# Changing an antibody Fv against an archaeal cupredoxin-like protein

The starting design is an antibody Fv, a paired heavy and light variable domain. It sits against an EfeO-type cupredoxin-like domain-containing protein from a Candidatus Bathyarchaeota archaeon, of which the sequence shown may be one domain.

Target: MRPVGVGNTAVFTVVMADEGANVGFNGSKFQPPPWPVMNVTLGQNVIIHVINNDSVEAHGFQIATYFSQGLGQAGLAPGKCFDVRFTATIAGSFMVTCDIFCVIHQFMLDGVLNVSP

Starting design: VH: EVQLQESGPSLVKPSQTLSLTCSVTGDSITNNWWSWIRKFPGNKLEYMGYIANNGGALYHPSLKSRISITRDTSKNQHYLQLSSVTTEDTATYYCANLLLEYWGEGTLVTVSA VL: DIVLTQSPATLSVTPGDSVSLSCRASQSIHFLLHWYQQKSHESPRLLIKYAKQSASGIPSRFSGSGSGTDFTLSINSVETEDFGMYFCQQIDEFPYTFGGGTKLEIK

The predicted pose of the binder on its target:
Amino acid sequence: MRPVGVGNTAVFTVVMADEGANVGFNGSKFQPPPWPVMNVTLGQNVIIHVINNDSVEAHGFQIATYFSQGLGQAGLAPGKCFDVRFTATIAGSFMVTCDIFCVIHQFMLDGVLNVSP
Amino acid sequence: EVQLQESGPSLVKPSQTLSLTCSVTGDSITNNWWSWIRKFPGNKLEYMGYIANNGGALYHPSLKSRISITRDTSKNQHYLQLSSVTTEDTATYYCANLLLEYWGEGTLVTVSA
Amino acid sequence: DIVLTQSPATLSVTPGDSVSLSCRASQSIHFLLHWYQQKSHESPRLLIKYAKQSASGIPSRFSGSGSGTDFTLSINSVETEDFGMYFCQQIDEFPYTFGGGTKLEIK
Repeated sequence: MRPVGVGNTAVFTVVMADEGANVGFNGSKFQPPPWPVMNVTLGQNVIIHVINNDSVEAHGFQIATYFSQGLGQAGLAPGKCFDVRFTATIAGSFMVTCDIFCVIHQFMLDGVLNVSP
Repeated sequence: EVQLQESGPSLVKPSQTLSLTCSVTGDSITNNWWSWIRKFPGNKLEYMGYIANNGGALYHPSLKSRISITRDTSKNQHYLQLSSVTTEDTATYYCANLLLEYWGEGTLVTVSA
Repeated sequence: DIVLTQSPATLSVTPGDSVSLSCRASQSIHFLLHWYQQKSHESPRLLIKYAKQSASGIPSRFSGSGSGTDFTLSINSVETEDFGMYFCQQIDEFPYTFGGGTKLEIK
């Protein structure tokens, strides 16, 4: 995904869904891993708009190092949105996963945030 | 490194409950989703079900009336219980993570009168 | 349940031969197929994930191809340690079913 933002801010949208074109994270059921891929540079501010477009099930969202367990055990409720915000202060590749029970979990294990020096 | 080891009885009588333990070392069981798989005589594999990192579980439809997968986070173990066993449940039982990247050594369970 | 049909059931080869093992799904599973190897007296080992991606530590002579309903595991120049059982597994829909296996044996 290419970021959209103002100045030194990268902005992404991640849709979580259990039907339609976006099953998984941004349709990860239909895209070979890794998916989604979010690329930023060291020092950028990051905003990720997380949308749960599932009418029934809550879903989790976490990014290793940067946003771990931030939605808690309940996750993001059906139909709700949440903005994940951080500054990319550590370079590397970081897994983006669902961290709560869901029936499509196998599709929500292979997202990645890449932070380039 | 994550290591998995199954333990439990190797012989179970029909109508009893098969109970197995998977001991996990090298990481907390709350950091992964864990599964049980069995291999029947004749090399047939069956994915029995899994337990999520928060304790929720999903079971193979053919087993759901007699299977339970549970965990004890303080012992870093997860468990399989299969009730009302028959000789058709004779198999090698493996524990693993959700998508089967890490497997235990397996334990043969024979159901015999 | 999604049925995976592996063929052949047994494949007899000489070390150095190159071989292909087939897995066919009863409905499209896109790329959502994994391959495992199980040698005698060992636990299964993940070889190929998502039809084409090599698992960590797997020799480059193993490769996967295919999508939809037809999938192939290829072994280029079989080595003596490669003999054993090979299973495919789908992860498109729970329960995550396996194929019946292909036994790779020495000729």

Numbering is sequential along each chain. Binder residues are marked heavy or light, and unmarked residues belong to the target. All structures are computed, and so is every verdict on whether a change strengthens, weakens or maintains binding; nothing is measured.

The heavy chain gathers around a hydrophobic target loop. Heavy W33 lies against I100, F101 and H105, heavy Y50, A52 and L58 meet F101, and heavy L99 rests on L109. In the light chain, CDR-L1 covers K29 through P32 and reaches F107, CDR-L2 meets P33 and D110, and CDR-L3 bonds to Q106 and K29.

Each step is compared with the working design, the best one so far.

## Step 1: light Y to L at position 50

Leucine at this CDR-L2 position brings a large predicted loss. The tyrosine lies against P33 and hydrogen-bonds to D110, whereas the variant cannot be placed reliably on the target. Aromatic rings stack well on proline, and a branched side chain is probably a poor stand-in.

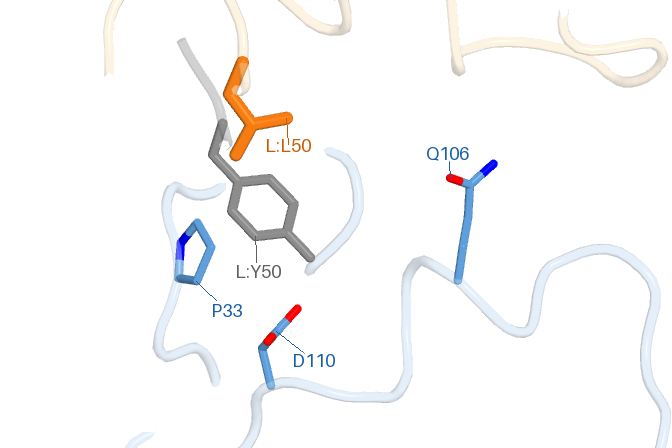
Light Y to L at position 50 near P33, Q106 and D110, with the old side chain gray, the new one orange and the target's residues blue. These views use one predicted model apiece and draw its polar contacts as dashes; the text follows the consensus of the predictions, so the two can differ.

## Step 2: light I to V at position 91

With valine here in CDR-L3, the design is far inferior by the score. Light I91 hydrogen-bonds to Q106 through its backbone, which valine could also do, yet no dependable pose emerges. The contacts do not explain why one carbon matters so much.

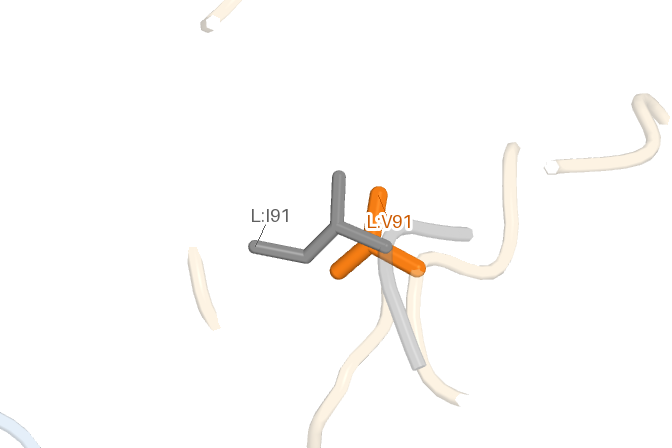
Light I to V at position 91, with no target residue near enough to be drawn.

## Step 3: light Q to Y at position 53

This CDR-L2 tyrosine gives a large predicted loss. The glutamine hydrogen-bonds to the backbone of P33, while the variant's placement is uncertain. A rigid ring may be unable to position a donor as the flexible amide does.

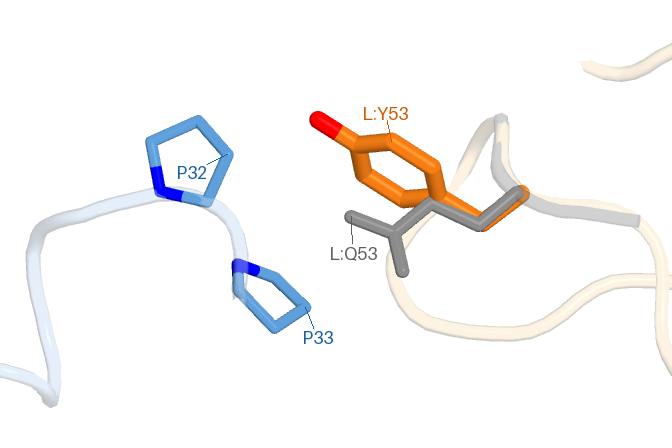
Light Q to Y at position 53, beside P32 and P33.

## Step 4: heavy Y to V at position 50

The score rates valine at this CDR-H2 position far inferior. Heavy Y50 packs against F101, and without it the complex has no trustworthy pose. Valine is hydrophobic but probably too short to replace the ring.

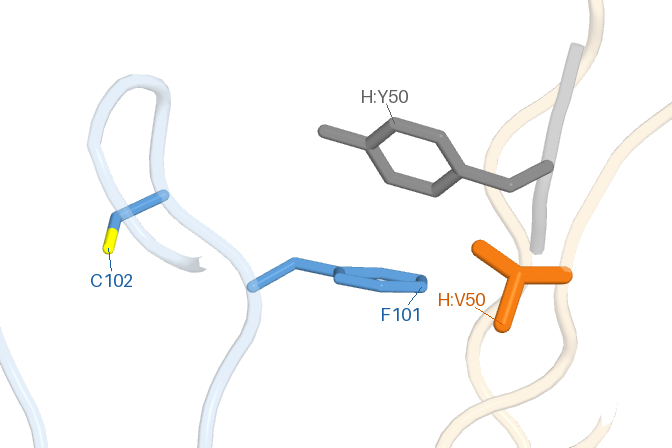
Heavy Y to V at position 50, near F101 and C102.

## Step 5: heavy N to D at position 54, light D to N at position 92, light Y to T at position 96

Together these three changes produce a large predicted loss. Heavy N54 only grazes I100 and F101, but light D92 forms a salt bridge with K29, and light Y96 packs against and hydrogen-bonds to Q106. The variant adds a charge beside a hydrophobic loop, removes the one facing K29 and gives up a ring. It has no reliable pose, and the blame cannot be divided.

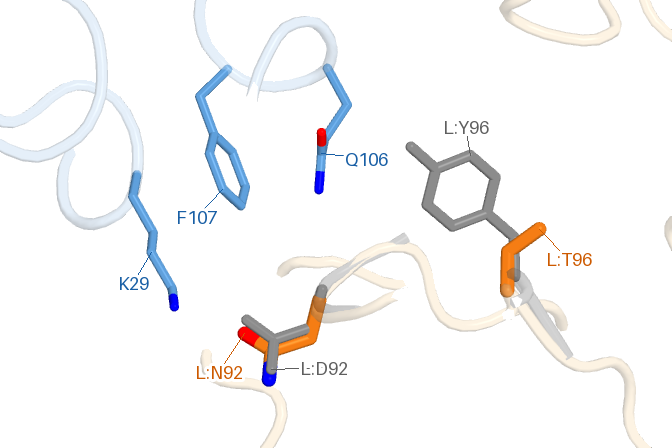
Light D to N at position 92 and Y to T at position 96 near K29, Q106 and F107, with the variant laid onto the earlier design's pose.

## Step 6: heavy N to F at position 54

Phenylalanine alone at this CDR-H2 position is inferior by the score. The asparagine sits at the fringe of I100 and F101, which might seem to invite a hydrophobic partner, but the variant finds no convincing placement. The site may favor a small, neutral polar residue.

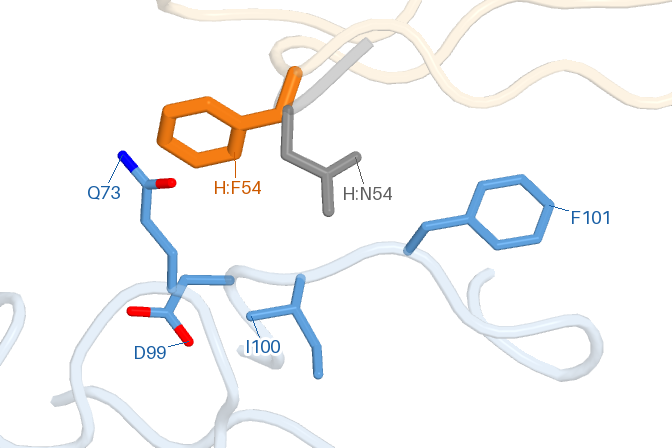
Heavy N to F at position 54, near Q73, D99, I100 and F101.

## Step 7: light L to Y at position 32

A large predicted loss follows from tyrosine at this CDR-L1 position. The leucine fits against K29 and F107, and the variant's pose is unresolved. A longer, stiffer side chain may disturb how the loop seats there.

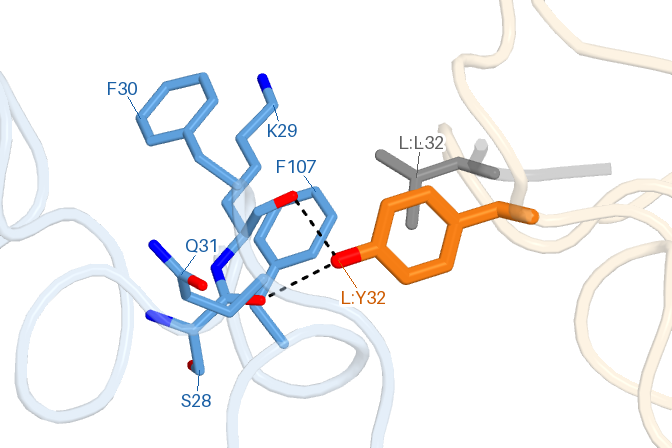
Light L to Y at position 32, with S28 through Q31 and F107.

## Step 8: light Y to M at position 50

Methionine here is far inferior by the score. Tyrosine's contacts with P33 and D110 again give way to an uncertain pose. Since a flexible chain fails like a branched one, the flat ring may be what is missing. The starting design remains the working design.

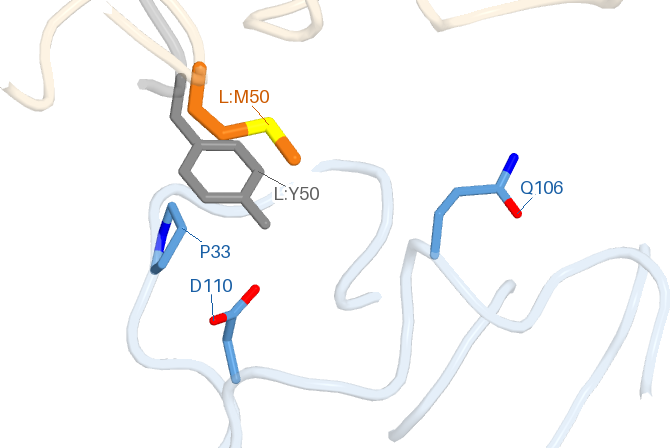
Light Y to M at position 50, near P33, Q106 and D110.

## Step 9: heavy W to F at position 33, heavy L to F at position 98, light H to Y at position 30

The three changes yield a predicted gain and enter the working design. In CDR-H1, heavy F33 keeps I100 and H105 but lets go of F101. In CDR-H3, heavy L98 only brushes H105 and L109, whereas heavy F98 packs against both and against Q106. Light Y30 adds K29 to the histidine's contact with F30. Heavy Y50 also acquires a hydrogen bond to the C102 backbone.

The broader rings at heavy 98 and light 30 plausibly fill space left open before, but no single change can be credited.

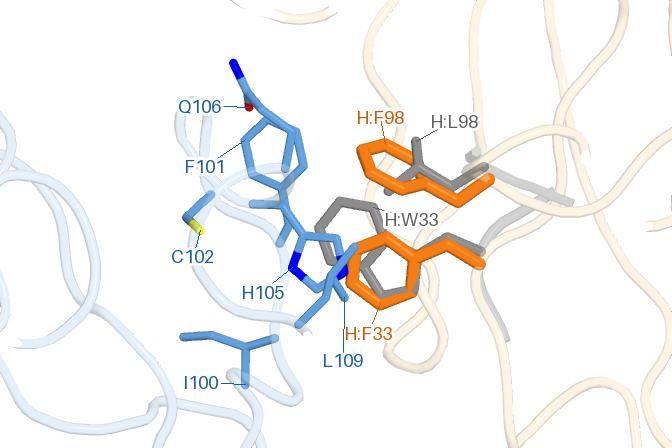
Heavy W to F at position 33 and L to F at position 98, with I100 through C102, H105, Q106 and L109.

## Step 10: heavy Y to D at position 50

Aspartate causes a large predicted loss. Heavy Y50 now both packs on F101 and bonds to the C102 backbone, while the variant cannot be placed with confidence. A short, charged side chain seems suited to neither job.

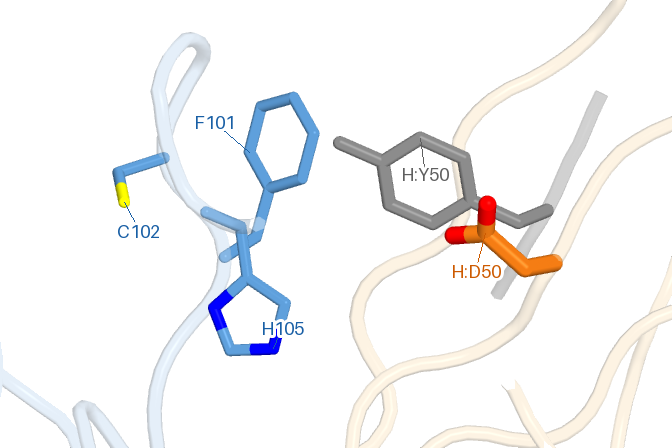
Heavy Y to D at position 50, near F101, C102 and H105.

## Step 11: light F to V at position 31

By the score, valine at this CDR-L1 position is far inferior. The phenylalanine spreads across K29, F30, Q31 and P32, and no dependable pose survives its removal. Valine probably offers too little surface for that stretch.

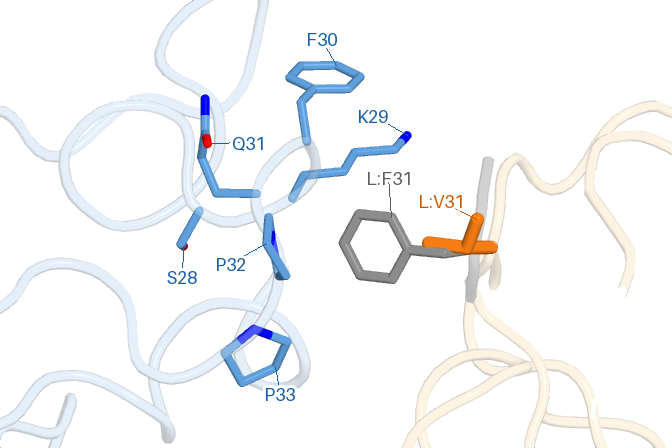
Light F to V at position 31, beside S28 through P33.

## Step 12: heavy Y to L at position 50

Leucine here means a large predicted loss. The tyrosine's contacts with F101 and C102 give way to no credible pose. With valine, aspartate and leucine all failing, the position appears to need tyrosine's reach, though ring and hydroxyl are not tested separately.

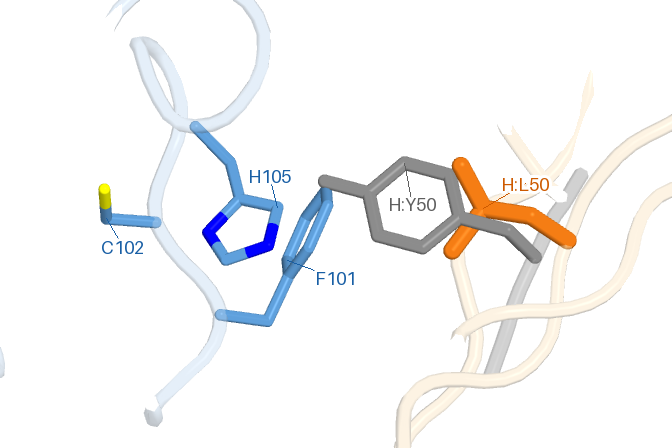
Heavy Y to L at position 50, near F101, C102 and H105.

## Step 13: heavy I to R at position 29

Arginine in CDR-H1 is far superior by the score and joins the working design. The isoleucine has no consistent target contact, and the arginine only skims Q62 and Q69, so direct contact hardly explains the result.

Elsewhere, heavy N32 now packs on D99, heavy N54 hydrogen-bonds to the F101 backbone and heavy L58 reaches V103, while light L32 loses K29. The change may act indirectly, by reseating the heavy loops against the target.

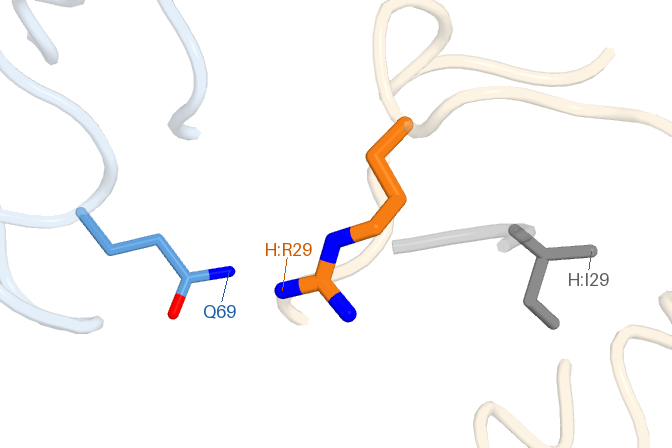
Heavy I to R at position 29 near Q69, with the old binder laid onto the new pose.

## Step 14: heavy L to R at position 99

This CDR-H3 arginine delivers a predicted gain and is carried forward. The leucine simply packs on L109. Arginine keeps that contact, hydrogen-bonds to the L109 backbone and forms a salt bridge with D110. Its hydrocarbon stem and charged tip seem well matched to a hydrophobic residue next to an acidic one.

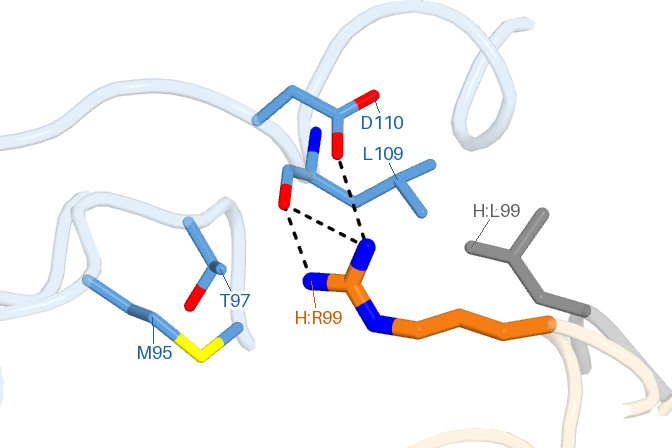
Heavy L to R at position 99, with M95, T97, L109 and D110.

## Step 15: light Y to F at position 96

Phenylalanine in CDR-L3 is about level by the score, and the working design keeps tyrosine. The ring still packs on Q106, but the hydrogen bond disappears. The hydroxyl apparently adds little, perhaps because its bond only repays the cost of leaving water.

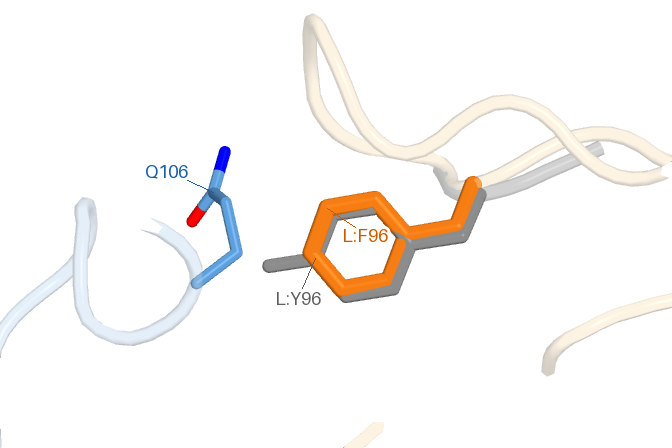
Light Y to F at position 96, beside Q106.

## Step 16: heavy G to I at position 56, light L to Y at position 32, light D to V at position 92

This combination is a large predicted loss, despite several new contacts. Heavy I56 packs on F101, which the glycine only grazes. Light Y32 retains F107, adds K29 and hydrogen-bonds to the backbones of S28 and K29. Light V92 keeps its backbone bond to Q106 and meets F107, but the K29 salt bridge is gone.

Heavy Y50 and N54 also lose their bonds to the target backbone, and heavy N54 loses its packing on I100. New contacts may thus come at the expense of better ones. Light Y32 is a suspect, having failed alone, but the share of each change is unknown.

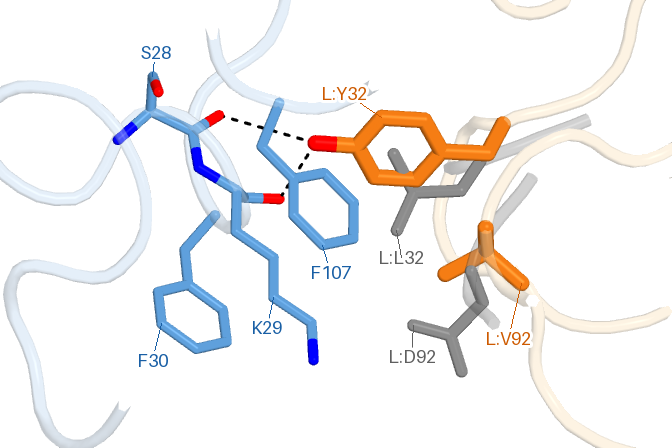
Light L to Y at position 32 and D to V at position 92, with S28, K29, F30 and F107.

## Step 17: heavy F to I at position 33

Isoleucine makes the design far inferior by the score. In the working design, heavy F33 spans D99, I100, F101 and H105, and isoleucine retains only H105. Heavy L58 also loses V103, and heavy R99 its bond to the L109 backbone. A broad ring, whether tryptophan or phenylalanine, probably helps seat the heavy chain.

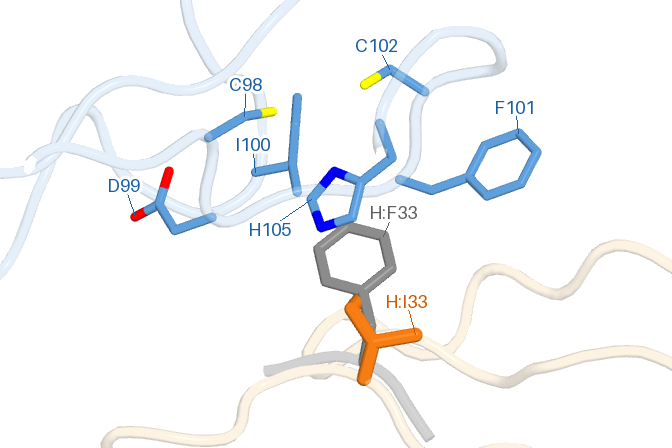
Heavy F to I at position 33, with C98 through C102 and H105.

## Step 18: light Y to F at position 50

Phenylalanine leaves predicted binding essentially unchanged, so tyrosine stays. The ring remains on P33, while both the packing and the hydrogen bond with D110 vanish. Set beside leucine and methionine, this suggests that the ring matters most. Those were tried before heavy R99 also engaged D110, however, so the comparison is imperfect.

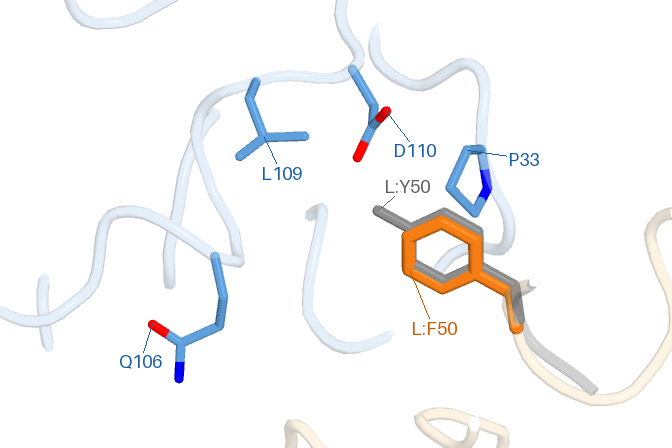
Light Y to F at position 50, with P33, Q106, L109 and D110.

## The final design

The best design is the one from step 14, far superior to the start by the score and with a confidently predicted interface. It carries heavy R29, F33, F98 and R99, and light Y30.

Final design: VH: EVQLQESGPSLVKPSQTLSLTCSVTGDSRTNNFWSWIRKFPGNKLEYMGYIANNGGALYHPSLKSRISITRDTSKNQHYLQLSSVTTEDTATYYCANFRLEYWGEGTLVTVSA VL: DIVLTQSPATLSVTPGDSVSLSCRASQSIYFLLHWYQQKSHESPRLLIKYAKQSASGIPSRFSGSGSGTDFTLSINSVETEDFGMYFCQQIDEFPYTFGGGTKLEIK

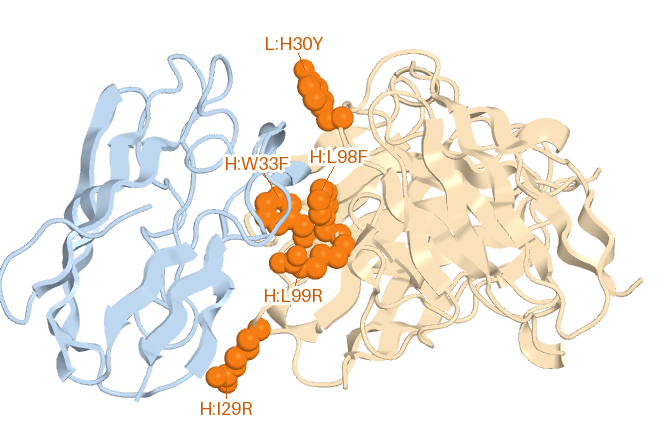
The whole final complex, with the target pale blue, the binder pale orange and the side chains that differ from the start as orange spheres.

## What this target wants from a binder

Along D99 through L109, the predictions favor aromatic side chains, with a ring at heavy 33 and tyrosine at heavy 50. Heavy F98 covers H105, Q106 and L109, though its benefit, like that of light Y30, is seen only in combination. Heavy N54 supplies a small polar partner for the F101 backbone.

Along K29 through P33, they favor phenylalanine at light 31, leucine at light 32, a ring at light 50 and glutamine at light 53. Near Q106, they favor isoleucine at light 91 and accept either tyrosine or phenylalanine at light 96.

Arginine is favored at heavy 99, where it meets D110, and at heavy 29, where it seems to act indirectly. Light D92 pairs with K29 and looks worth keeping, although it is never changed alone.

The predictions argue against replacing interface rings with aliphatic or acidic side chains, and against adding rings at heavy 54, light 32 or light 53. Losing the hydroxyl at either light 50 or light 96 is tolerated, but the aromatic surfaces appear much harder to replace.